How does an antibody grip a surface where oily side chains lie among charged and polar ones? The target, an ABM domain-containing protein from Actinomycetota, poses this problem across a helical stretch and a neighbouring strand. A binder has to cover methionine, tryptophan and small aliphatic groups while leaving the nearby acids and bases with a partner or with access to water. All structures and binding outcomes here are computed, and none is measured.

Target sequence: MSKVYLFVAIDVKPGKREAFLEKIKVHGAHIRTEAGCESLEIFNDSQNENQVCVWEVWTNRALWDSHMTNAASAAWQKIAVEYVNGEKITVMNSI

Starting antibody Fv: VH: EVQLVQSGAEVKKPGSSVKVSCKASGGIFNRYFISWVRQAPGQGLEWMGAIFIITGSANYAQKFQGRVTITADESTSTAYMELSSLRSEDTAVYYCARDLYLTPIPVYWGQGTLVTVSS VL: NFMLTQPHSVSESPGKTVTISCTRSSGSIGDYFVQWYQQRPGSAPTTVIYENDKLFSGVPDRFSGSIDSSSNSASLTISGLKTEDEADYYCQSYDYDEKISVFGGGTKLTVL

Structure prediction before any mutation:
């Protein structure tokens, strides 16, 4: 089973980036304890003040799917809707 | 706002297959489920299955196992439902629906696609 | 697996209150969230209530949802009944363990 590599670009509502970062850091810390999460790093875009990015590595497709459909992920979406205008997940291959 | 637009009505012969499309637009997240639900004339809503659009992972109702295939093209935000070995009792309106909070729970509904199977 | 049972039809006069029940056959009604949908003749279903008692956007607040553990049922209540409320109503629950969706059989509401 090949690893899953993803880049998440999050478009945050104007003026809400700092508050959102506090929430996503807590959520990210929890994700790092989940089975198959090999790496999760959260970034500010240095030029776009409304963008937060996440880099993730998962052991395989099954563990990533389990994460994406678990109760914590559903609960996170309910929180995130108050801070976010959009989200784009790009699934990538290693070279 | 989330919108779901389905492909047009189809007339099919028994034993053939049908493939219905469902294009999703709007919404904040590109992580969601598309559910497929059908309704025969004068009858209630019947769940067929659901797909998690970004992974392509699908689940099916036991009644449709082996006859239904649900697929997705995440790049176009489009889900597809293909039903094979059609019978007259498969005549129904086929709906797609999208969840609100990352569960395969219908919240936003498509307009429906009439599939008529006539011999 | 479980089933959700609804009355086949209910009727009530304009201005009155009606309650549509949705009884779960096995397990607890409280285990999974219950949704309610409205379907007018010739139209697609629309969501009225999600997560037991939350009102979907644009739905009048005379619609409400509730759970009753003692009867193992969910209820949709419509107060101040209007003729435009005449429709079919479905309850639904998702079984997270079996990964299946279960619909009630539907209730035809007549407003006389």
């Amino acid at each position: 089973m090949s690893k899953v590599y993803l880049f998440v670009a999050i478009d945050v509502k104007p003026g809400k980036r700092e508050a959102f970062l506090e929430k996503i850091k807590v959520h990210g810390a929890h994700i790092r304890t989940e089975a198959g999460c090999e790496s999760l790093e959260i970034f500010n875009d240095s030029q776009n003040e409304n963008q937060v990015c996440v880099w993730e590595v998962w052991t395989n497709r099954a563990l990533w799917d389990s994460h994406m459909t678990n109760a914590a992920s559903a609960a996170w979406q309910k929180i995130a809707v108050e801070y976010v205008n959009g989200e784009k997940i790009t699934v990538m291959n290693s070279i | 706002e989330v919108q779901l637009v389905q492909s047009g009505a189809e007339v099919k012969k028994p034993g053939s297959s049908v493939k219905v499309s469902c294009k999703a637009s709007g919404g904040i997240f590109n992580r969601y489920f598309i559910s497929w639900v059908r309704q025969a004339p004068g009858q209630g809503l019947e769940w067929m299955g659901a797909i998690f659009i970004i992974t392509g992972s699908a689940n099916y109702a036991q009644k449709f196992q082996g006859r239904v295939t649900i697929t997705a093209d995440e790049s176009t935000s489009t889900a597809y439902m293909e039903l094979s070995s059609l019978r007259s009792e498969d005549t129904a309106v086929y709906y797609c629906a999208r969840d609100l909070y990352l569960t395969p729970i219908p919240v936003y509904w498509g307009q429906g696609t009439l599939v008529t199977v006539s011999s | 697996n479980f089933m959700l049972t609804q009355p086949h039809s209910v009727s009530e006069s304009p201005g009155k209150t009606v309650t549509i029940s949705c009884t779960r056959s096995s397990g607890s009604i409280g285990d999974y969230f219950v949704q309610w949908y409205q379907q007018r003749p010739g139209s697609a279903p629309t969501t009225v209530i999600y997560e037991n008692d939350k009102l979907f956007s644009g739905v009048p607040d005379r619609f409400s949802g509730s759970i009753d553990s003692s009867s193992n049922s969910a209820s949709l209540t419509i107060s101040g009944l209007k003729t435009e409320d005449e429709a079919d109503y479905y309850c639904q629950s998702y079984d997270y363990d079996e990964k299946i969706s279960v619909f009630g059989g539907g209730t035809k509401l007549t407003v006389l």

Numbering runs sequentially along each chain and follows no antibody scheme. Binder residues are marked heavy or light.

In the starting model, CDR-H1 lies along the strand, where heavy I28 makes a backbone hydrogen bond with target E87 and heavy R31 forms a salt bridge with the same residue. CDR-H2 covers the helical patch of target W64, D65, M68 and T69. CDR-H3 meets target S73, Q77 and K78, and light E51 pairs with that lysine. This design is the first running best.

Q: Does heavy Y101H make this antibody a weaker binder of the target?

A: Yes, it is predicted to be weaker. Heavy Y101, in CDR-H3, rests against target K78, and with histidine there the antibody has no reliable placement on the target. A tyrosine ring offers a broad face to the hydrocarbon stem of a lysine, and the smaller, more polar histidine probably does this less well. The tyrosine stays.

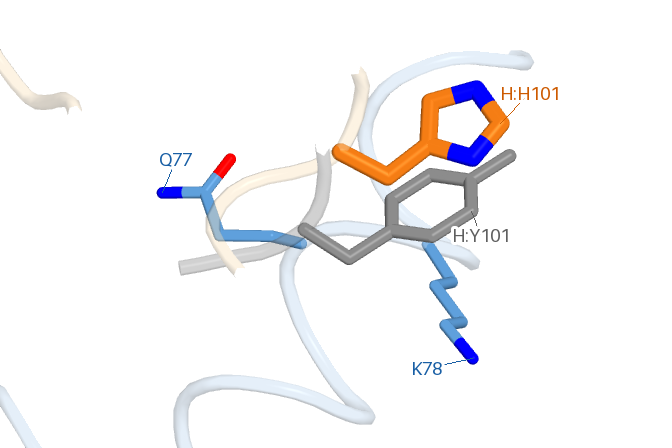
Heavy Y101H is shown with the old side chain in gray, the new one in orange, and target Q77 and K78 in blue. Throughout, dashed lines are the polar contacts of just the one model drawn; only those that persist from model to model count as bonds in the text.

Q: What does heavy T103V do to affinity for the target?

A: Nothing meaningful, as predicted affinity holds steady. Heavy T103, in CDR-H3, only grazes target A74, and valine makes no lasting contact. Exchanging a hydroxyl for a methyl keeps the branched shape and seems to matter little in this setting. The substitution is not carried forward.

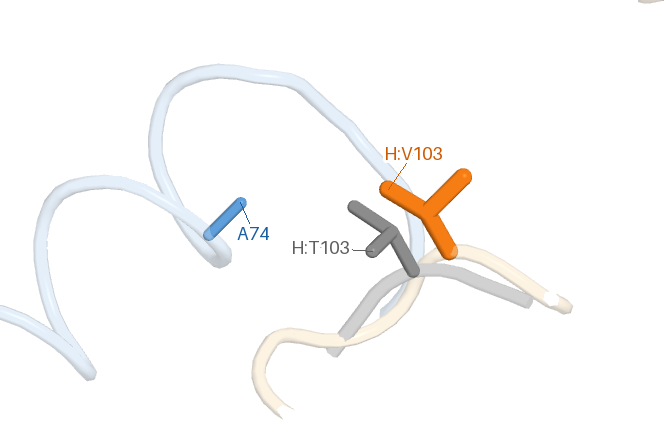
Heavy T103V is shown beside target A74.

Q: Is the heavy F52I variant an improvement over the running best?

A: No, it is a predicted step backward. Heavy F52, in CDR-H2, lies against target M68 and T69. The isoleucine variant cannot be positioned with confidence, so its contacts are unknown. Both side chains are hydrophobic, which suggests that oiliness alone is not enough here and that shape counts. The starting design stands.

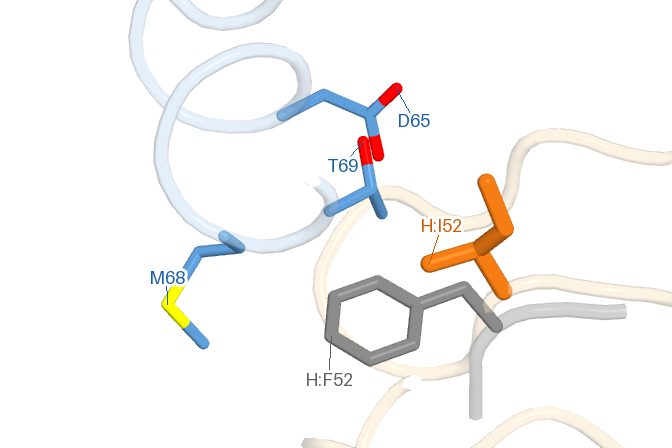
Heavy F52I is overlaid on the earlier design's pose, with target D65, M68 and T69.

Q: Does heavy L102K weaken binding to the target?

A: Yes, modelled binding is weaker. Heavy L102, in CDR-H3, sits against target S73 and Q77, while the lysine variant yields no trustworthy arrangement of the complex. Those target residues are polar but uncharged, so a long, charged side chain may lose water there without finding a counter-charge. The substitution is dropped.

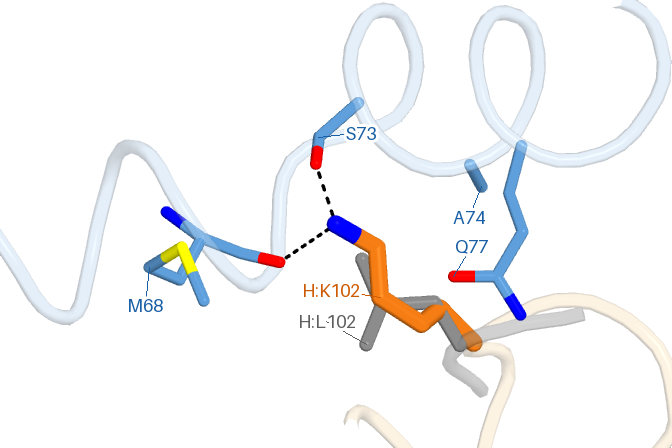
Heavy L102K is shown among target M68, S73, A74 and Q77.

Q: What does heavy F52L do to affinity?

A: It raises predicted affinity by a large margin. Where phenylalanine touches both target M68 and T69, leucine keeps only the methionine, and over in CDR-H1 heavy F29 gains contact with target V84. A plausible reading is that the smaller side chain lets the loops settle more comfortably. Isoleucine is just as small but branches next to the backbone, which may explain why it fares so differently. Heavy F52L enters the running best.

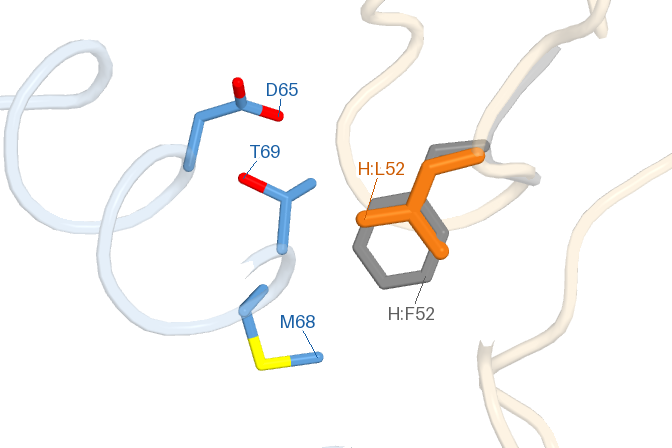
Heavy F52L is shown with target D65, M68 and T69.

Q: Does the heavy T55G variant improve on the running best?

A: No, it is computed to bind less well. Heavy T55, in CDR-H2, nestles against target W64, D65 and M68 and hydrogen bonds to the aspartate. Glycine retains only the position's backbone hydrogen bond to target R61. Heavy R31 and Y101 pick up contacts with target Q77, but heavy F29 loses target V84. The gains apparently cannot replace a well-seated side chain, and threonine is kept.

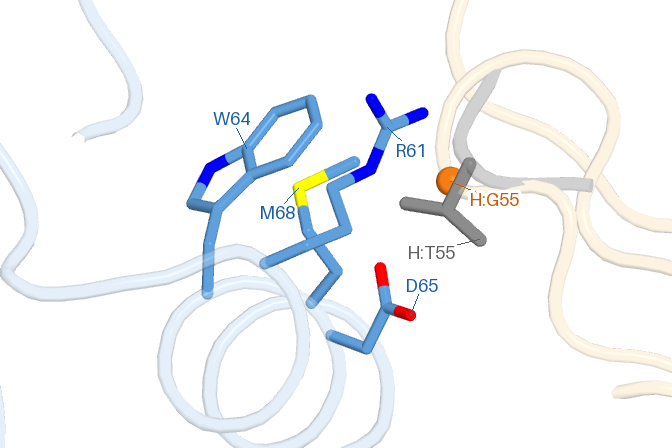
Heavy T55G is shown with target R61, W64, D65 and M68.

Q: Does light Y32Q make the antibody a weaker binder?

A: No, predicted binding is essentially unchanged. Neither tyrosine nor glutamine at this CDR-L1 position keeps in touch with the target, which fits an indifference to ring or amide. The running best retains its tyrosine.

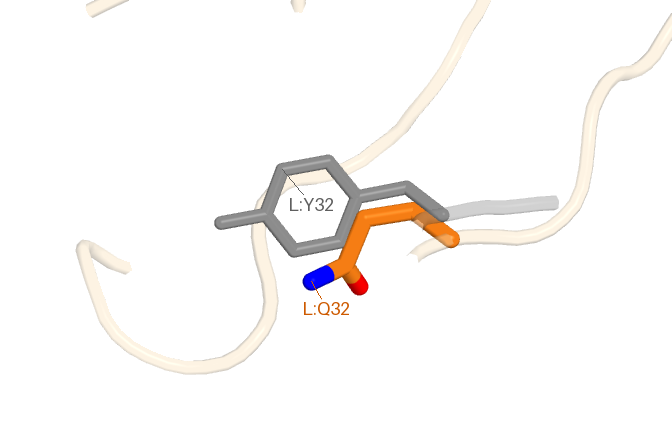
Light Y32Q is shown, with no target residue near enough to draw.

Q: What does light Y96S do to affinity for the target?

A: It raises the computed affinity. This CDR-L3 position has no steady contact with the target before or after, so the contacts do not explain the gain. Replacing a bulky ring with a small polar group might change how the neighbouring loops sit, but that is conjecture. Light Y96S is carried forward alongside heavy F52L.

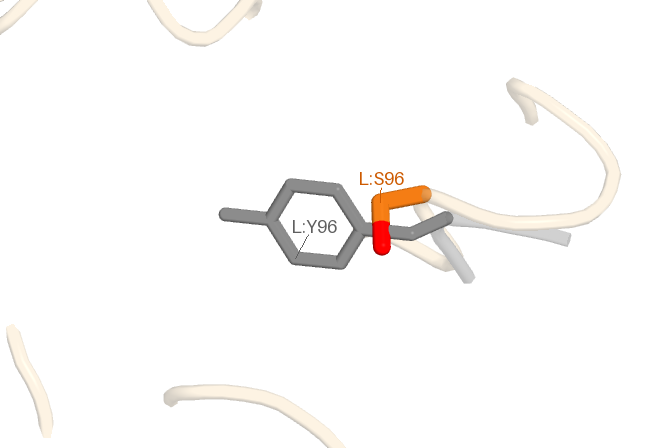
Light Y96S is shown, with no target residue in drawing range.

Q: Is heavy T103V, made on this updated running best, an improvement?

A: No, this time it is predicted to be a step backward. Threonine and valine both just brush target A74, leaving no clear cause in the contacts. The same substitution is neutral in the starting design, so its effect seems to depend on the rest of the antibody, though these steps cannot say which of the intervening substitutions matters. Threonine stays.

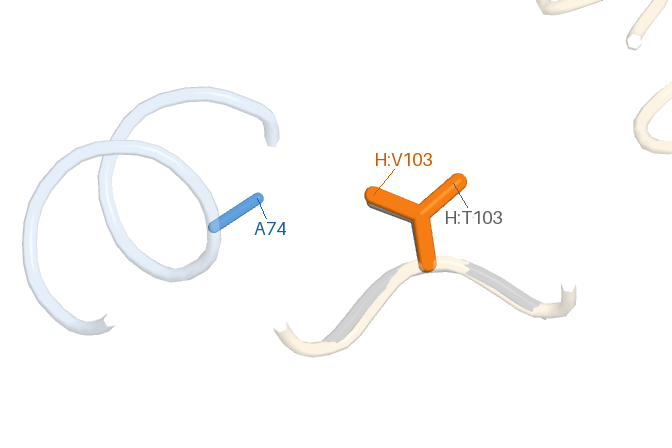
Heavy T103V is shown next to target A74.

Q: Does heavy S57G weaken binding?

A: No, binding is expected to stay about the same. In the running best, heavy S57 of CDR-H2 hydrogen bonds to target D65. Glycine gives up that bond and only skims the aspartate, while heavy R31 gains a hydrogen bond to target Q77. The serine's bond may be worth little against competing water, or the new one may offset its loss. Serine is retained.

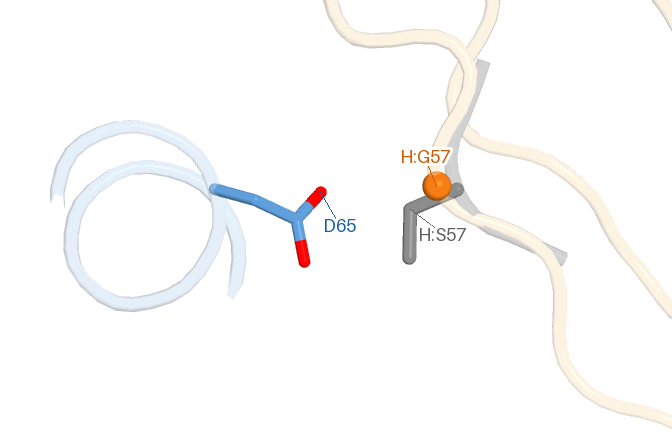
Heavy S57G is shown beside target D65.

Q: What does heavy S57Q do to affinity?

A: It lowers predicted affinity. Glutamine leans on target D65 without the hydrogen bond that serine makes, although heavy R31 gains a backbone hydrogen bond to target Q77. Since glycine also loses the serine's bond at no evident cost, the likelier problem is fitting a longer side chain beside the aspartate. The running best is unchanged.

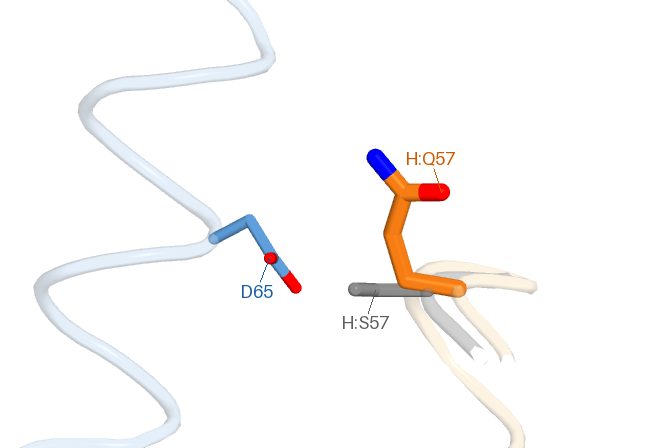
Heavy S57Q is shown beside target D65.

Q: Is the heavy L52F variant an improvement over the running best?

A: No, it is a large step backward in predicted binding. The restored phenylalanine touches target T69 as well as M68, but contacts disappear elsewhere: heavy I28 leaves target N85, heavy I54 leaves target V91, and heavy S57 loses its hydrogen bond to target D65. The ring appears to win local contact at the expense of the wider fit. Leucine stays.

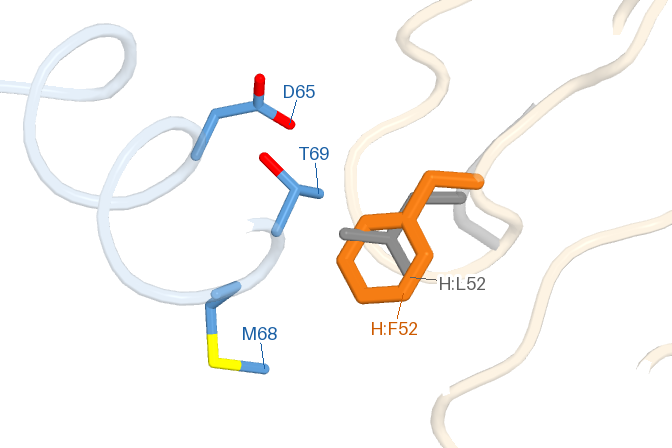
Heavy L52F is shown with target D65, M68 and T69.

Q: Does heavy D99Q make the antibody a weaker binder?

A: Yes, it is modelled as weaker. Neither residue holds a contact with the target, so the interface offers no direct explanation. Heavy D99 lies at the start of CDR-H3, where an aspartate could help to shape the loop in a way that a longer, neutral amide cannot. The aspartate is kept.

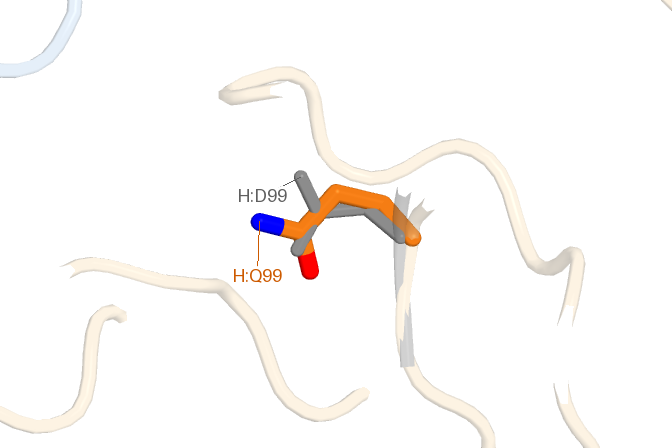
Heavy D99Q is shown, with no target residue close enough to include.

Q: What does heavy T55I do to affinity for the target?

A: It lowers the computed affinity. Isoleucine preserves the packing against target W64, D65 and M68 and the backbone bond to target R61, but it has no hydroxyl to offer the aspartate. Glycine and isoleucine both lose that hydrogen bond and both fare worse, which points to the threonine hydroxyl as important. Extra hydrocarbon beside a carboxylate may add to the penalty. Threonine remains.

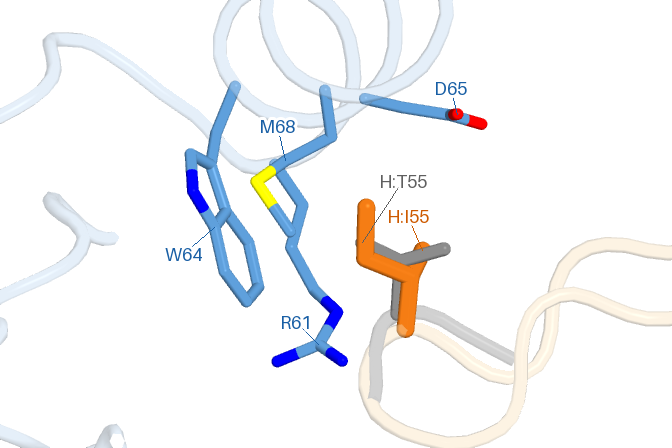
Heavy T55I is shown with target R61, W64, D65 and M68.

Q: Does the heavy L102G variant improve on the running best?

A: Yes, it is a predicted improvement. Leucine lies against target S73 and makes a backbone hydrogen bond to target Q77, whereas glycine only brushes target A74 and Q77. Meanwhile heavy R31 changes partners. It gives up its salt bridge with target E87 and its contact with target I89, moves against target S73, and gains a hydrogen bond to the backbone of target M68 and another from its own backbone to target Q77. Removing the leucine side chain probably opens room for the arginine, which lysine at this position would not do. The substitution is kept.

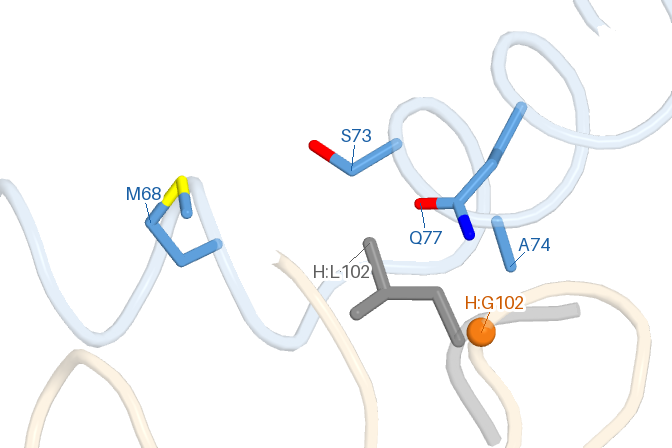
Heavy L102G is shown among target M68, S73, A74 and Q77.

The best design overall is heavy F52L + heavy L102G + light Y96S. It is predicted to bind far better than the start, and its interface is modelled with confidence.

Final sequence: VH: EVQLVQSGAEVKKPGSSVKVSCKASGGIFNRYFISWVRQAPGQGLEWMGAILIITGSANYAQKFQGRVTITADESTSTAYMELSSLRSEDTAVYYCARDLYGTPIPVYWGQGTLVTVSS VL: NFMLTQPHSVSESPGKTVTISCTRSSGSIGDYFVQWYQQRPGSAPTTVIYENDKLFSGVPDRFSGSIDSSSNSASLTISGLKTEDEADYYCQSYDSDEKISVFGGGTKLTVL

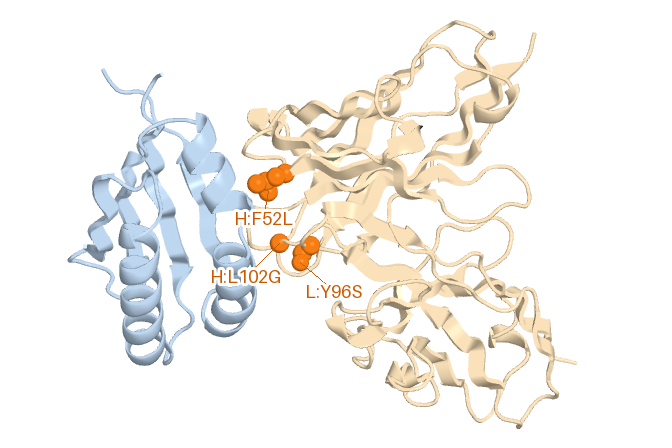
The whole final complex is shown with the target in pale blue, the binder in pale orange and the side chains that differ from the start as orange spheres.

Against this target, the predictions favor an interface carried mainly by the heavy chain. In CDR-H1, heavy I28 and N30 hydrogen bond to the backbone of the target strand, heavy F29 covers target A80, V81 and V84, and heavy R31 reaches target M68, S73 and Q77. Light E51 supplies a counter-charge for target K78. These roles come from the modelled structure, since no step varies those positions.

Among the positions varied, the predictions favor leucine at heavy 52 against target M68, threonine at heavy 55 with its hydroxyl on target D65, and a small residue at heavy 57. In CDR-H3 they favor tyrosine at heavy 101 against target K78, followed by glycine at heavy 102, which seems to leave space for heavy R31. They also prefer heavy D99, heavy T103 and light S96, for reasons the contacts do not reveal.

They disfavor phenylalanine or isoleucine at heavy 52, loss of the hydroxyl at heavy 55, glutamine at heavy 57, histidine at heavy 101 and lysine at heavy 102. At this site, a side chain that touches less of the target can give better predicted binding, apparently when it lets its neighbours fit.